An arginine, with its long and positively charged side chain, stands out on a short strand near the C-terminus of the target, a 5-formyltetrahydrofolate cyclo-ligase from Actinomycetota. A 71-residue minibinder starts with its second strand paired against this one and its first helix alongside. Every structure and binding effect described here is a computational prediction, not a measurement. Each round alters the best design so far, called the reference.

Target sequence: MGQSEEKSALRTRYRHERNERYMEHSFQFLATSPEISQAKIIASYMSYGDEPDTSSLNTALIKAGKILLLPRINGDQLDWVKWDGSKSSLVAKKKILEPAGDVFNDLATIDVVIVPALRIDRSGYRLGQGGGYYDRALPKLRAWSIGLIHPDEISSEDLPRQEWDQPLNAAATPDLVLRFRR

Starting binder sequence: MARLEFEVDPDVDEEEKEKALEVAEKIAEKLKDFDNEVEVSKNLGDDVLLLIFDRESNTLKAKLVPRSQSQ

Folding the sequences together gives this model.
């Protein structure tokens, strides 16, 4: 089985397992984690469906005075756009909420990036939904990276990866933070 | 086979030790097969539970400290 077929099979399995176990959890505790507390500019995401829920975390980061960026799809790429916390500055696109406004271009100034995942393995490699958006976006950033997953979604098996894929710096479940040291 | 060592900072209330040990044992069980260095932190009320794998002693070291010291 090739890597593309293996990834597709794993995503199907992991989506099913998540659907069976899904419970809403807050990630608000991350706002006080050292890396995030020290950050000025944070790229987060607007969760939908059964993704790890960022709503309370994003609210806390804005209240703490952080510059919060959210992704907006542009072709096969992600743009990053500042969000002020106002629902009126979000535009619905097929049930996905995206920020209106100018593209944030100073990518090297982003301190932290918070990304969704279906699974993260013991080495910090992420399996996402399959669109490739974060796989293309993350190499452009110097940010400290943390992936969000539900309880028990650290994979005990190595996830398939390409030689150019970069692992995350950390993973968080609602209960804890794992930091992958090199 | 890694061993779990559990240490509690003197500034942590004694009543928190037993509960934190139970949490540390559950986390250590999930991590015992990791062969990469991983640091784990978990907030427990006013305290933070930290687990670190010490390669020299082949030991998962858990320490319970006040949250103010973990920042």
């Amino acid at each position: 089985m090739g890597q593309s077929e293996e990834k597709s099979a794993l995503r199907t399995r992991y989506r099913h397992e998540r659907n069976e176990r899904y419970m809403e959890h807050s990630f608000q505790f991350l706002a006080t984690s050292p890396e995030i507390s020290q950050a000025k500019i944070i790229a987060s995401y607007m969760s939908y469906g059964d993704e790890p829920d960022t709503s309370s975390l994003n609210t806390a980061l804005i209240k703490a005075g952080k510059i919060l960026l959210l992704p907006r799809i542009n072709g096969d790429q992600l743009d990053w756009v500042k969000w002020d916390g106002s629902k009126s500055s979000l535009v619905a696109k097929k049930k996905i909420l995206e920020p209106a406004g100018d593209v944030f271009n100073d990518l090297a100034t982003i301190d932290v990036v918070i990304v969704p995942a279906l699974r993260i393995d013991r080495s910090g490699y992420r399996l996402g939904q399959g669109g490739g958006y974060y796989d293309r976006a993350l190499p452009k950033l110097r940010a400290w990276s943390i992936g969000l997953i539900h309880p028990d979604e650290i994979s005990s098996e190595d996830l398939p990866r390409q030689e150019w894929d970069q692992p995350l710096n950390a993973a968080a479940t609602p209960d804890l933070v794992l930091r992958f040291r090199r | 086979m890694a061993r779990l060592e559990f240490e509690v900072d003197p500034d942590v209330d004694e009543e928190e030790k037993e509960k934190a040990l139970e949490v540390a044992e559950k986390i250590a069980e999930k991590l015992k097969d990791f062969d990469n260095e991983v640091e784990v932190s978990k907030n427990l009320g006013d305290d933070v539970l930290l687990l670190i794998f010490d390669r020299e002693s082949n030991t998962l070291k858990a320490k319970l400290v006040p949250r103010s010291q973990s920042q």

## Round 1: positions 38 and 42

Binder valine 38 changes to proline and lysine 42 to tyrosine. Val38, in a loop, only grazes target Leu178, Arg179 and Phe180, while Lys42, on the second strand, forms a salt bridge and a hydrogen bond with target Asp175. Compared with the starting design, the variant shows a large predicted gain in affinity and becomes the reference.

Pro38 packs against target Leu178, and Tyr42 against Asp175 and Leu176. Binder Asn43 gains contacts with target Phe29 and Asp175, although Glu37 loses its backbone bond to target Arg181. A stiffer loop and broader packing may both contribute.

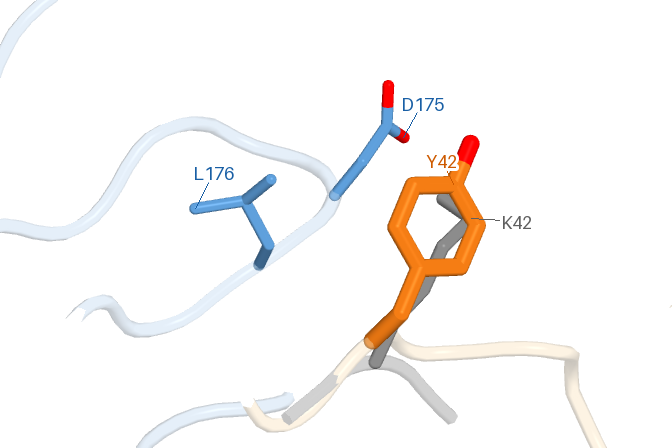
Lysine 42 to tyrosine, with the old side chain gray, the new one orange, and target Asp175 and Leu176 blue. Only one of the repeated predictions is pictured each time, with dashes for its possible hydrogen bonds; the description keeps to bonds found in a majority of the models.

## Round 2: positions 22, 41 and 50

Binder glutamate 22 changes to lysine, serine 41 to glutamate and leucine 50 to isoleucine. Only Ser41 has steady target contacts, hydrogen bonding to Arg179 and the Val177 backbone. The variant is predicted to engage the target more strongly than the reference does, and all three replacements are kept.

Glu41 retains the backbone pairing, packs on target Val177, hydrogen bonds to Ser33 and forms a salt bridge with Arg179, as binder Glu39 now does too. Lys22 and Ile50 make no steady contact, so charge pairing is the likeliest explanation, though it is not isolated.

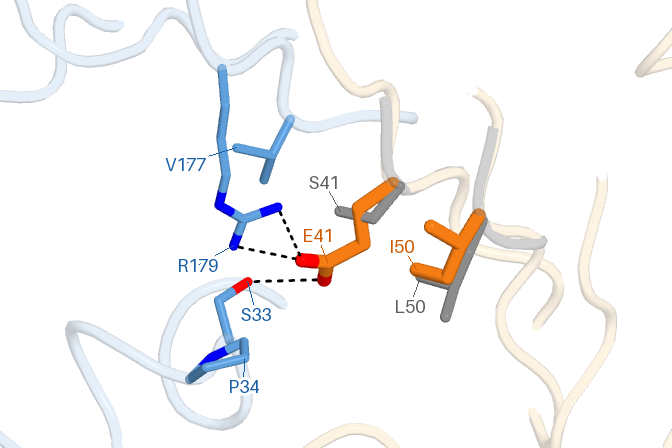
Serine 41 to glutamate and leucine 50 to isoleucine, with target Ser33, Pro34, Val177 and Arg179.

## Round 3: positions 31, 34 and 37

Binder leucine 31 changes to alanine, phenylalanine 34 to leucine and glutamate 37 to lysine. Helical Leu31 has no steady target contact, loop residue Phe34 rests on target Arg122 and Leu178, and Glu37 brushes Arg181. Together the replacements probably impair binding severely, according to the prediction, and are dropped.

No reliable complex emerges. Losing the aromatic ring, placing a positive charge near target Arg181 or loosening the binder's fold could each be responsible.

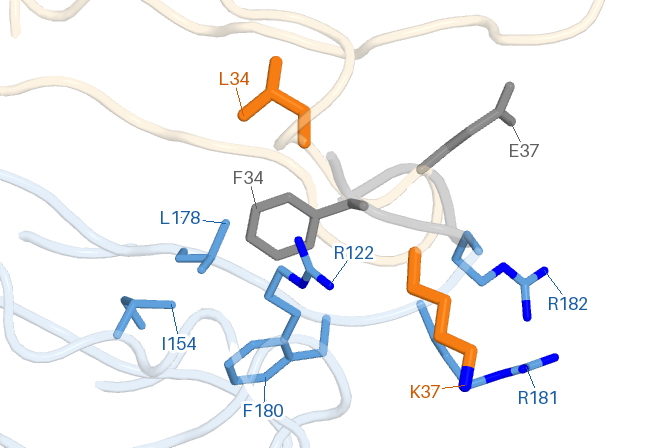
Phenylalanine 34 to leucine and glutamate 37 to lysine, overlaid on the reference pose near target Arg122, Leu178 and Arg181.

## Round 4: positions 33, 34 and 41

Binder aspartate 33 changes to phenylalanine, phenylalanine 34 to valine and glutamate 41 to aspartate. Asp33, ending the first helix, hydrogen bonds through its backbone to target Arg122. Phe34 lies against Arg122 and Leu178, and Glu41 links Ser33 and Arg179. Predicted affinity declines steeply, and the reference stands.

The binder's placement is again too uncertain to assign contacts. Valine covers less surface than phenylalanine and aspartate has less reach than glutamate, but neither effect is separated from the change at 33.

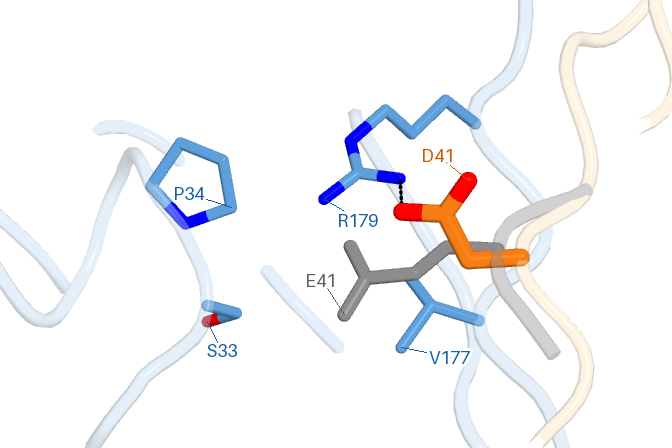
Glutamate 41 to aspartate, with target Ser33, Pro34, Val177 and Arg179.

## Round 5: positions 39 and 41

Binder glutamate 39 changes to lysine and glutamate 41 to isoleucine. Both original side chains form salt bridges with target Arg179. Relative to the reference, the variant shows a large computed loss of affinity and is set aside.

The model finds no dependable binding arrangement. Removing the arginine's acidic partners while adding a like charge is a plausible cause.

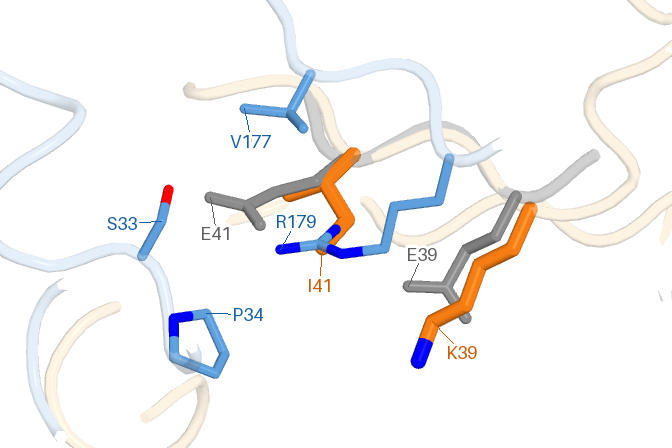
Glutamate 39 to lysine and glutamate 41 to isoleucine, superimposed on the reference pose beside target Ser33, Val177 and Arg179.

## Round 6: positions 30 and 41

Binder lysine 30 changes to isoleucine and glutamate 41 to phenylalanine. Helical Lys30 skims target Asp152, whereas Glu41 engages Ser33, Val177 and Arg179. The variant is expected to engage the target far less strongly than the reference, which is retained.

Ile30 hardly reaches target Ile154, and Phe41 keeps only the backbone pairing with Val177. Binder Glu39 also loses its salt bridge to target Arg179, suggesting that the ring disrupts this polar cluster.

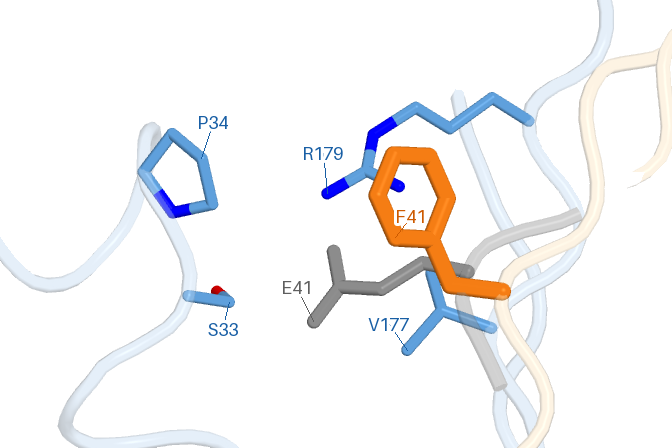
Glutamate 41 to phenylalanine, with target Ser33, Pro34, Val177 and Arg179.

## Round 7: position 70

Binder serine 70 changes to leucine in the C-terminal tail, where the serine just brushes target Pro34. The prediction is that this probably improves binding, and the variant becomes the reference.

Leu70 only grazes target Thr32, and binder Asp33 loses its backbone bond to target Arg122. These contacts do not explain the gain.

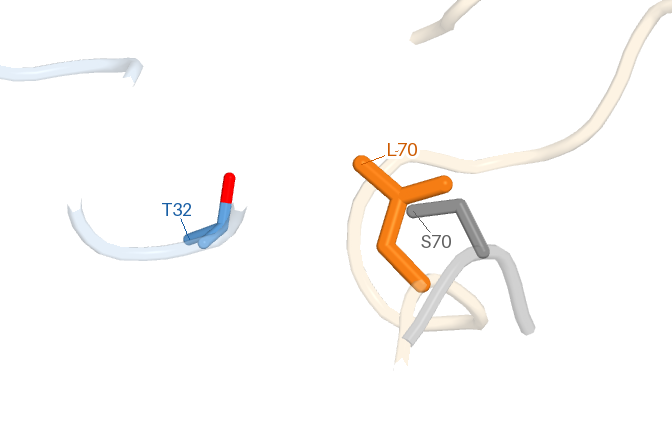
Serine 70 to leucine, near target Thr32.

## Round 8: position 71

Binder glutamine 71 changes to methionine. This terminal residue lightly touches target Thr32, Pro34, Ser37 and Gln38. Predicted affinity shows no real departure from the reference, so the glutamine stays.

Met71 packs on target Thr32, and binder Asp33 regains its bond to target Arg122. Packing by a presumably mobile chain end seems to be worth little.

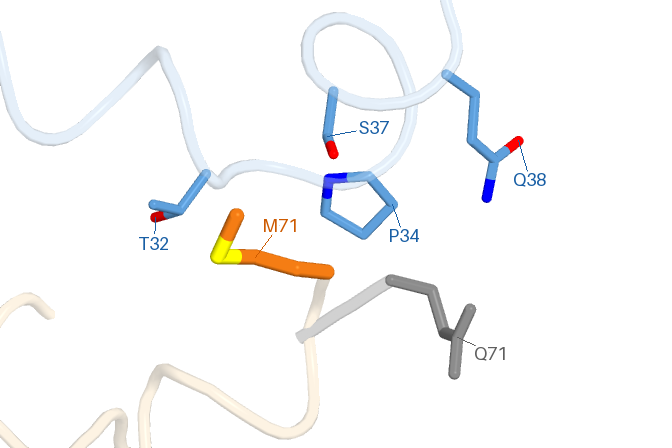
Glutamine 71 to methionine, with target Thr32, Pro34, Ser37 and Gln38.

## Round 9: positions 43 and 71

Binder asparagine 43 changes to alanine and glutamine 71 to leucine. Asn43, on the second strand, packs on target Phe29 and Asp175 and hydrogen bonds to the backbones of Pro174 and Asp175. Gln71 makes only glancing contacts. Against the reference, the variant shows a large predicted loss of affinity and is discarded.

Ala43 holds on to target Asp175 but loses Phe29 and Pro174. Leu71 has no steady contact, and binder Arg67 stops packing on target Thr32. The missing Asn43 amide is the likelier cause, since position 71 tolerates methionine.

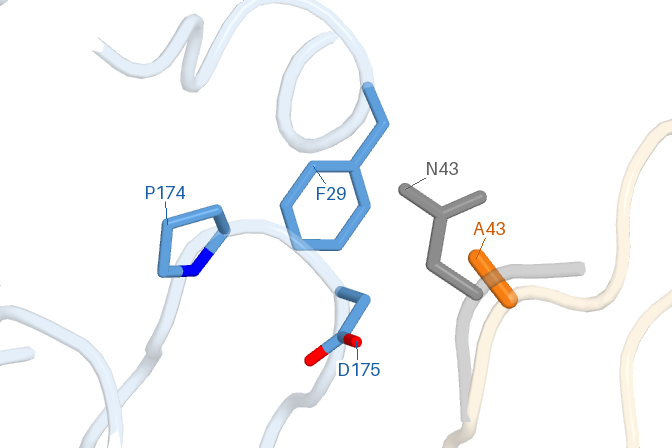
Asparagine 43 to alanine, with target Phe29, Pro174 and Asp175.

## Round 10: positions 33 and 41

Binder aspartate 33 changes to valine and glutamate 41 to methionine. Asp33 packs against target Arg122, and Glu41 bonds to Ser33, Val177 and Arg179. The variant is modelled as engaging the target less strongly than the reference and is not kept.

Val33 still rests on target Arg122. Met41 keeps the backbone pairing and packs on Pro34 and Arg179, but lacks the salt bridge and the Ser33 bond. Nonpolar packing appears to be an incomplete substitute for acids beside these arginines.

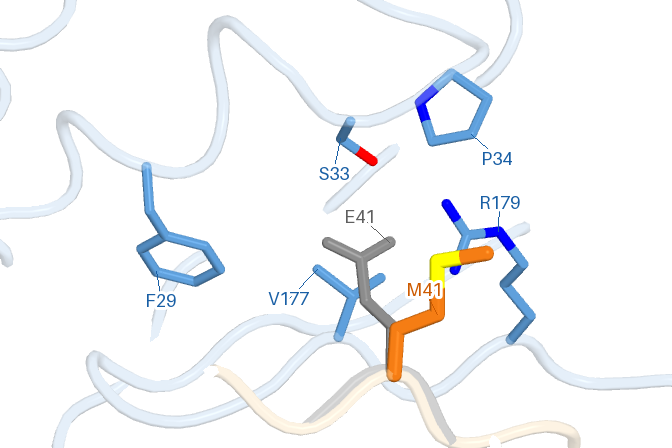
Glutamate 41 to methionine, with target Phe29, Ser33, Pro34, Val177 and Arg179.

## Round 11: position 30

Binder lysine 30, in marginal contact with target Asp152, changes to phenylalanine. This probably makes no difference to predicted binding, and the lysine remains.

Phe30 packs on target Ile154 and Leu178, yet the added contact brings no evident benefit. This tolerance hints that the loss in round 6 owes more to position 41.

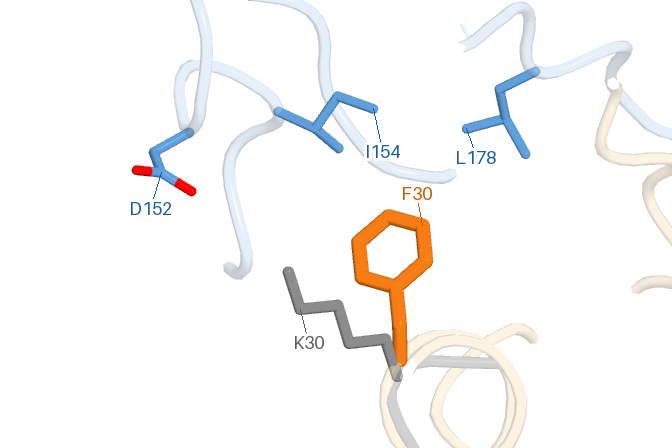
Lysine 30 to phenylalanine, with target Asp152, Ile154 and Leu178.

## Round 12: positions 39 and 71

Binder glutamate 39 changes to lysine and glutamine 71 to arginine. Glu39 meets target Arg179 through backbone pairing, packing and a salt bridge, while Gln71 skims the helix around target Pro34. Computed affinity falls far below that of the reference, which stands.

Lys39 preserves the pairing and packing but cannot form the salt bridge, and Arg71 only brushes target Gln38. Charge reversal beside Arg179, shared with round 5, is the probable cause.

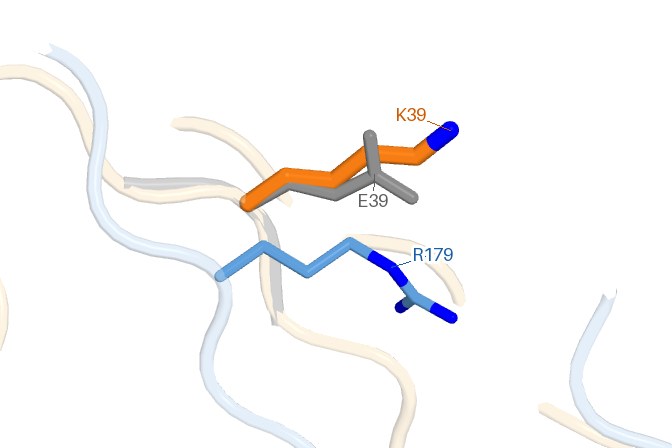
Glutamate 39 to lysine, beside target Arg179.

## Round 13: positions 42 and 67

Binder tyrosine 42 changes to phenylalanine and arginine 67 to glutamine. Tyr42 lies on target Asp175 and Leu176, and Arg67, in the tail, packs on and hydrogen bonds to Thr32. In comparison with the reference, the variant shows a large predicted loss of affinity and is dropped.

Phe42 keeps the same partners, whereas Gln67 scarcely reaches target Thr32 and binder Glu41 stops packing on target Val177. The lost Thr32 bond may matter most, although a role for the tyrosine hydroxyl is not excluded.

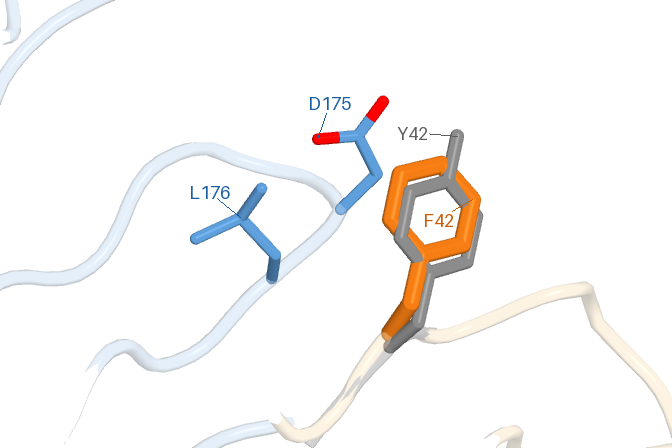
Tyrosine 42 to phenylalanine, with target Asp175 and Leu176.

## Round 14: positions 12 and 43

Binder valine 12 changes to threonine and asparagine 43 to aspartate. Loop residue Val12 has no steady target contact, while Asn43 engages Phe29, Pro174 and Asp175. The variant is predicted to engage the target much less strongly, so the reference is unchanged.

Thr12 likewise makes no steady contact. Asp43 keeps target Phe29 and the backbone pairing but loses the Pro174 bond. Like alanine, aspartate has no side-chain donor for a backbone carbonyl, and its charge may also repel target Asp175.

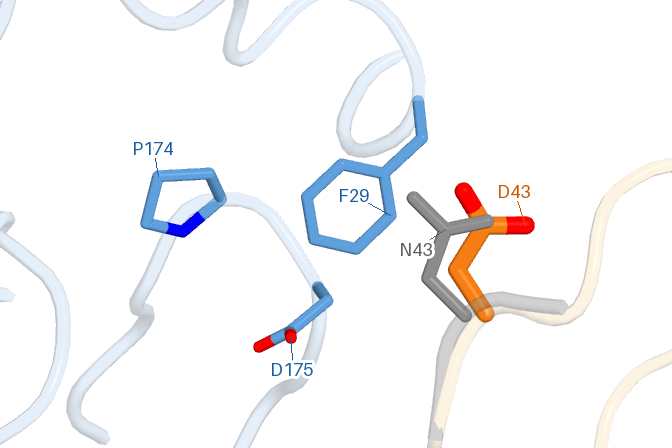
Asparagine 43 to aspartate, with target Phe29, Pro174 and Asp175.

## Round 15: positions 38 and 70

Binder proline 38 changes to serine and leucine 70 to phenylalanine. Pro38 packs on target Leu178, and Leu70 grazes Thr32. The pair probably impairs binding substantially, by the computed result, and is not adopted.

Phe70 packs on target Pro34, but Ser38 only skims Leu178 through Arg181, much like the original valine. Proline may help by holding the loop in shape, though the two replacements are not separated.

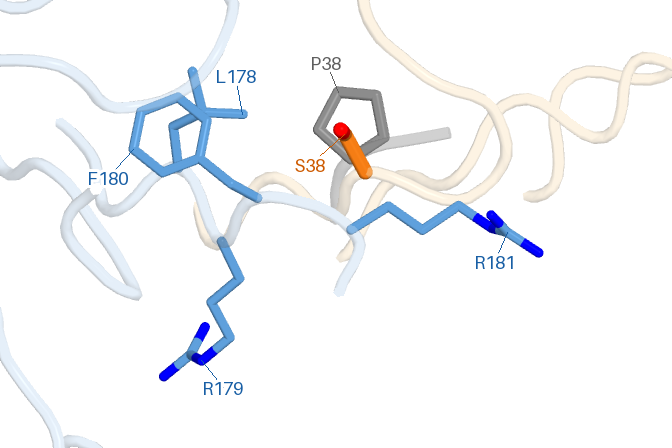
Proline 38 to serine, with target Leu178, Arg179, Phe180 and Arg181.

## Round 16: position 42

Binder tyrosine 42, which covers target Asp175 and Leu176, changes back to lysine. Predicted affinity declines from the reference, and the tyrosine stays.

Lys42 packs on the same residues and restores the salt bridge to target Asp175. A rigid ring apparently suits this surface better than a flexible charged chain, which supports a contribution from tyrosine in round 1.

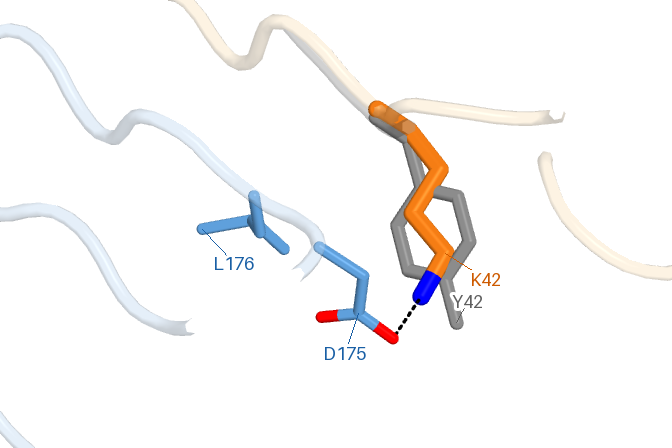
Tyrosine 42 to lysine, with target Asp175 and Leu176.

## Round 17: positions 35 and 65

Binder aspartate 35 changes to proline, in the loop after the first helix, and valine 65 to methionine, on the fourth strand. Neither original residue has a steady target contact. Compared with the reference, the variant shows a predicted gain in affinity and takes its place.

Pro35 packs on target Arg122, while Met65 makes no steady contact. Binder Asn36, Val40 and Leu70 now pack on target Arg181, Leu178 and Pro34, respectively. A more rigid loop may seat the binder better, although Met65 could act through the fold.

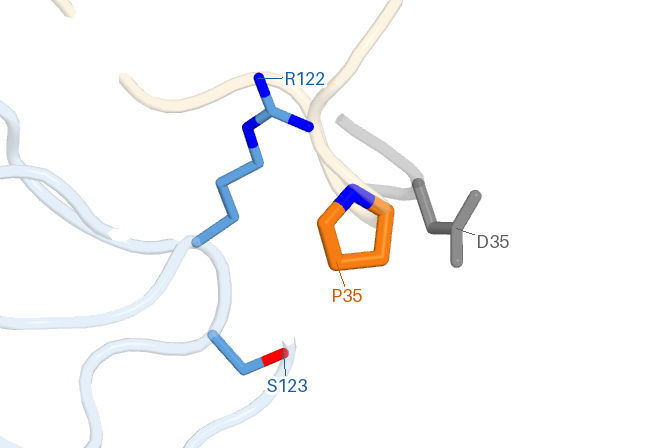
Aspartate 35 to proline, with target Arg122 and Ser123.

## Round 18: positions 37 and 58

Binder glutamate 37 changes to aspartate and asparagine 58 to tyrosine. Glu37 brushes target Arg181, and Asn58, on the fourth strand, has no steady contact. The variant is expected to engage the target about as strongly as the reference, which is retained.

Asp37 forms a backbone hydrogen bond to target Arg181, and Tyr58 remains uninvolved. Binder Phe34 gains target Ile154, but Pro38 and Val40 lose Leu178, so the shifts may cancel.

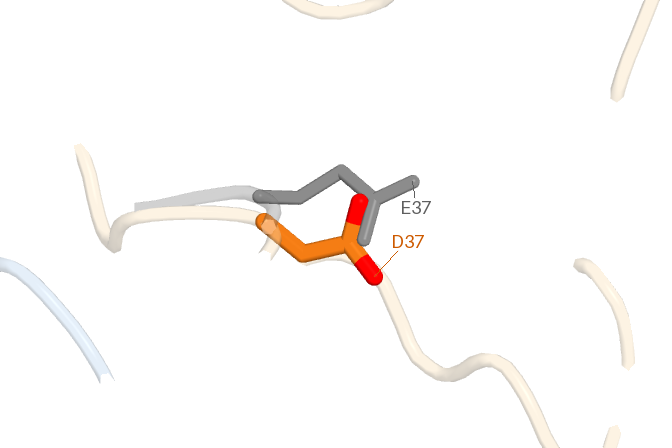
Glutamate 37 to aspartate, with no target residue near enough to be drawn.

## Final design and target preferences

The best design is that of round 17, carrying Lys22, Pro35, Pro38, Glu41, Tyr42, Asn43 as in the start, Ile50, Met65 and Leu70. Its interface is confidently modelled, and its predicted binding is far stronger than that of the starting design.

Final binder sequence: MARLEFEVDPDVDEEEKEKALKVAEKIAEKLKDFPNEPEVEYNLGDDVLILIFDRESNTLKAKLMPRSQLQ

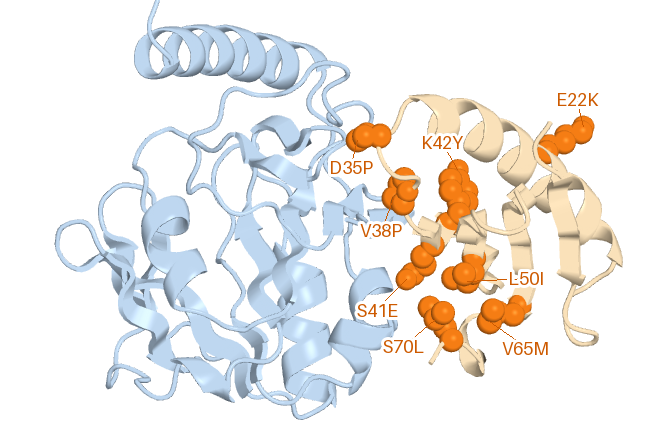
The final complex, with the target pale blue, the binder pale orange and side chains that differ from the start as orange spheres.

The predictions favor a binder strand paired with target Asp175, Val177 and Arg179. Along it, they favor glutamates at binder positions 39 and 41 for target Arg179, tyrosine at 42 over Asp175 and Leu176, and asparagine at 43 to reach Phe29 and the Pro174 backbone. In the preceding loop, Phe34 and prolines at 35 and 38 pack against target Arg122 and Leu178. In the tail, Arg67 bonds to target Thr32, and leucine is preferred to serine at 70.

The predictions disfavor lysine at binder positions 39 and 42, nonpolar residues at 41, loss of the amide at 43, and smaller side chains at 34 and 67, although most of this evidence comes from combined replacements. Extra hydrophobic contact at 30 or 71 brings no predicted gain.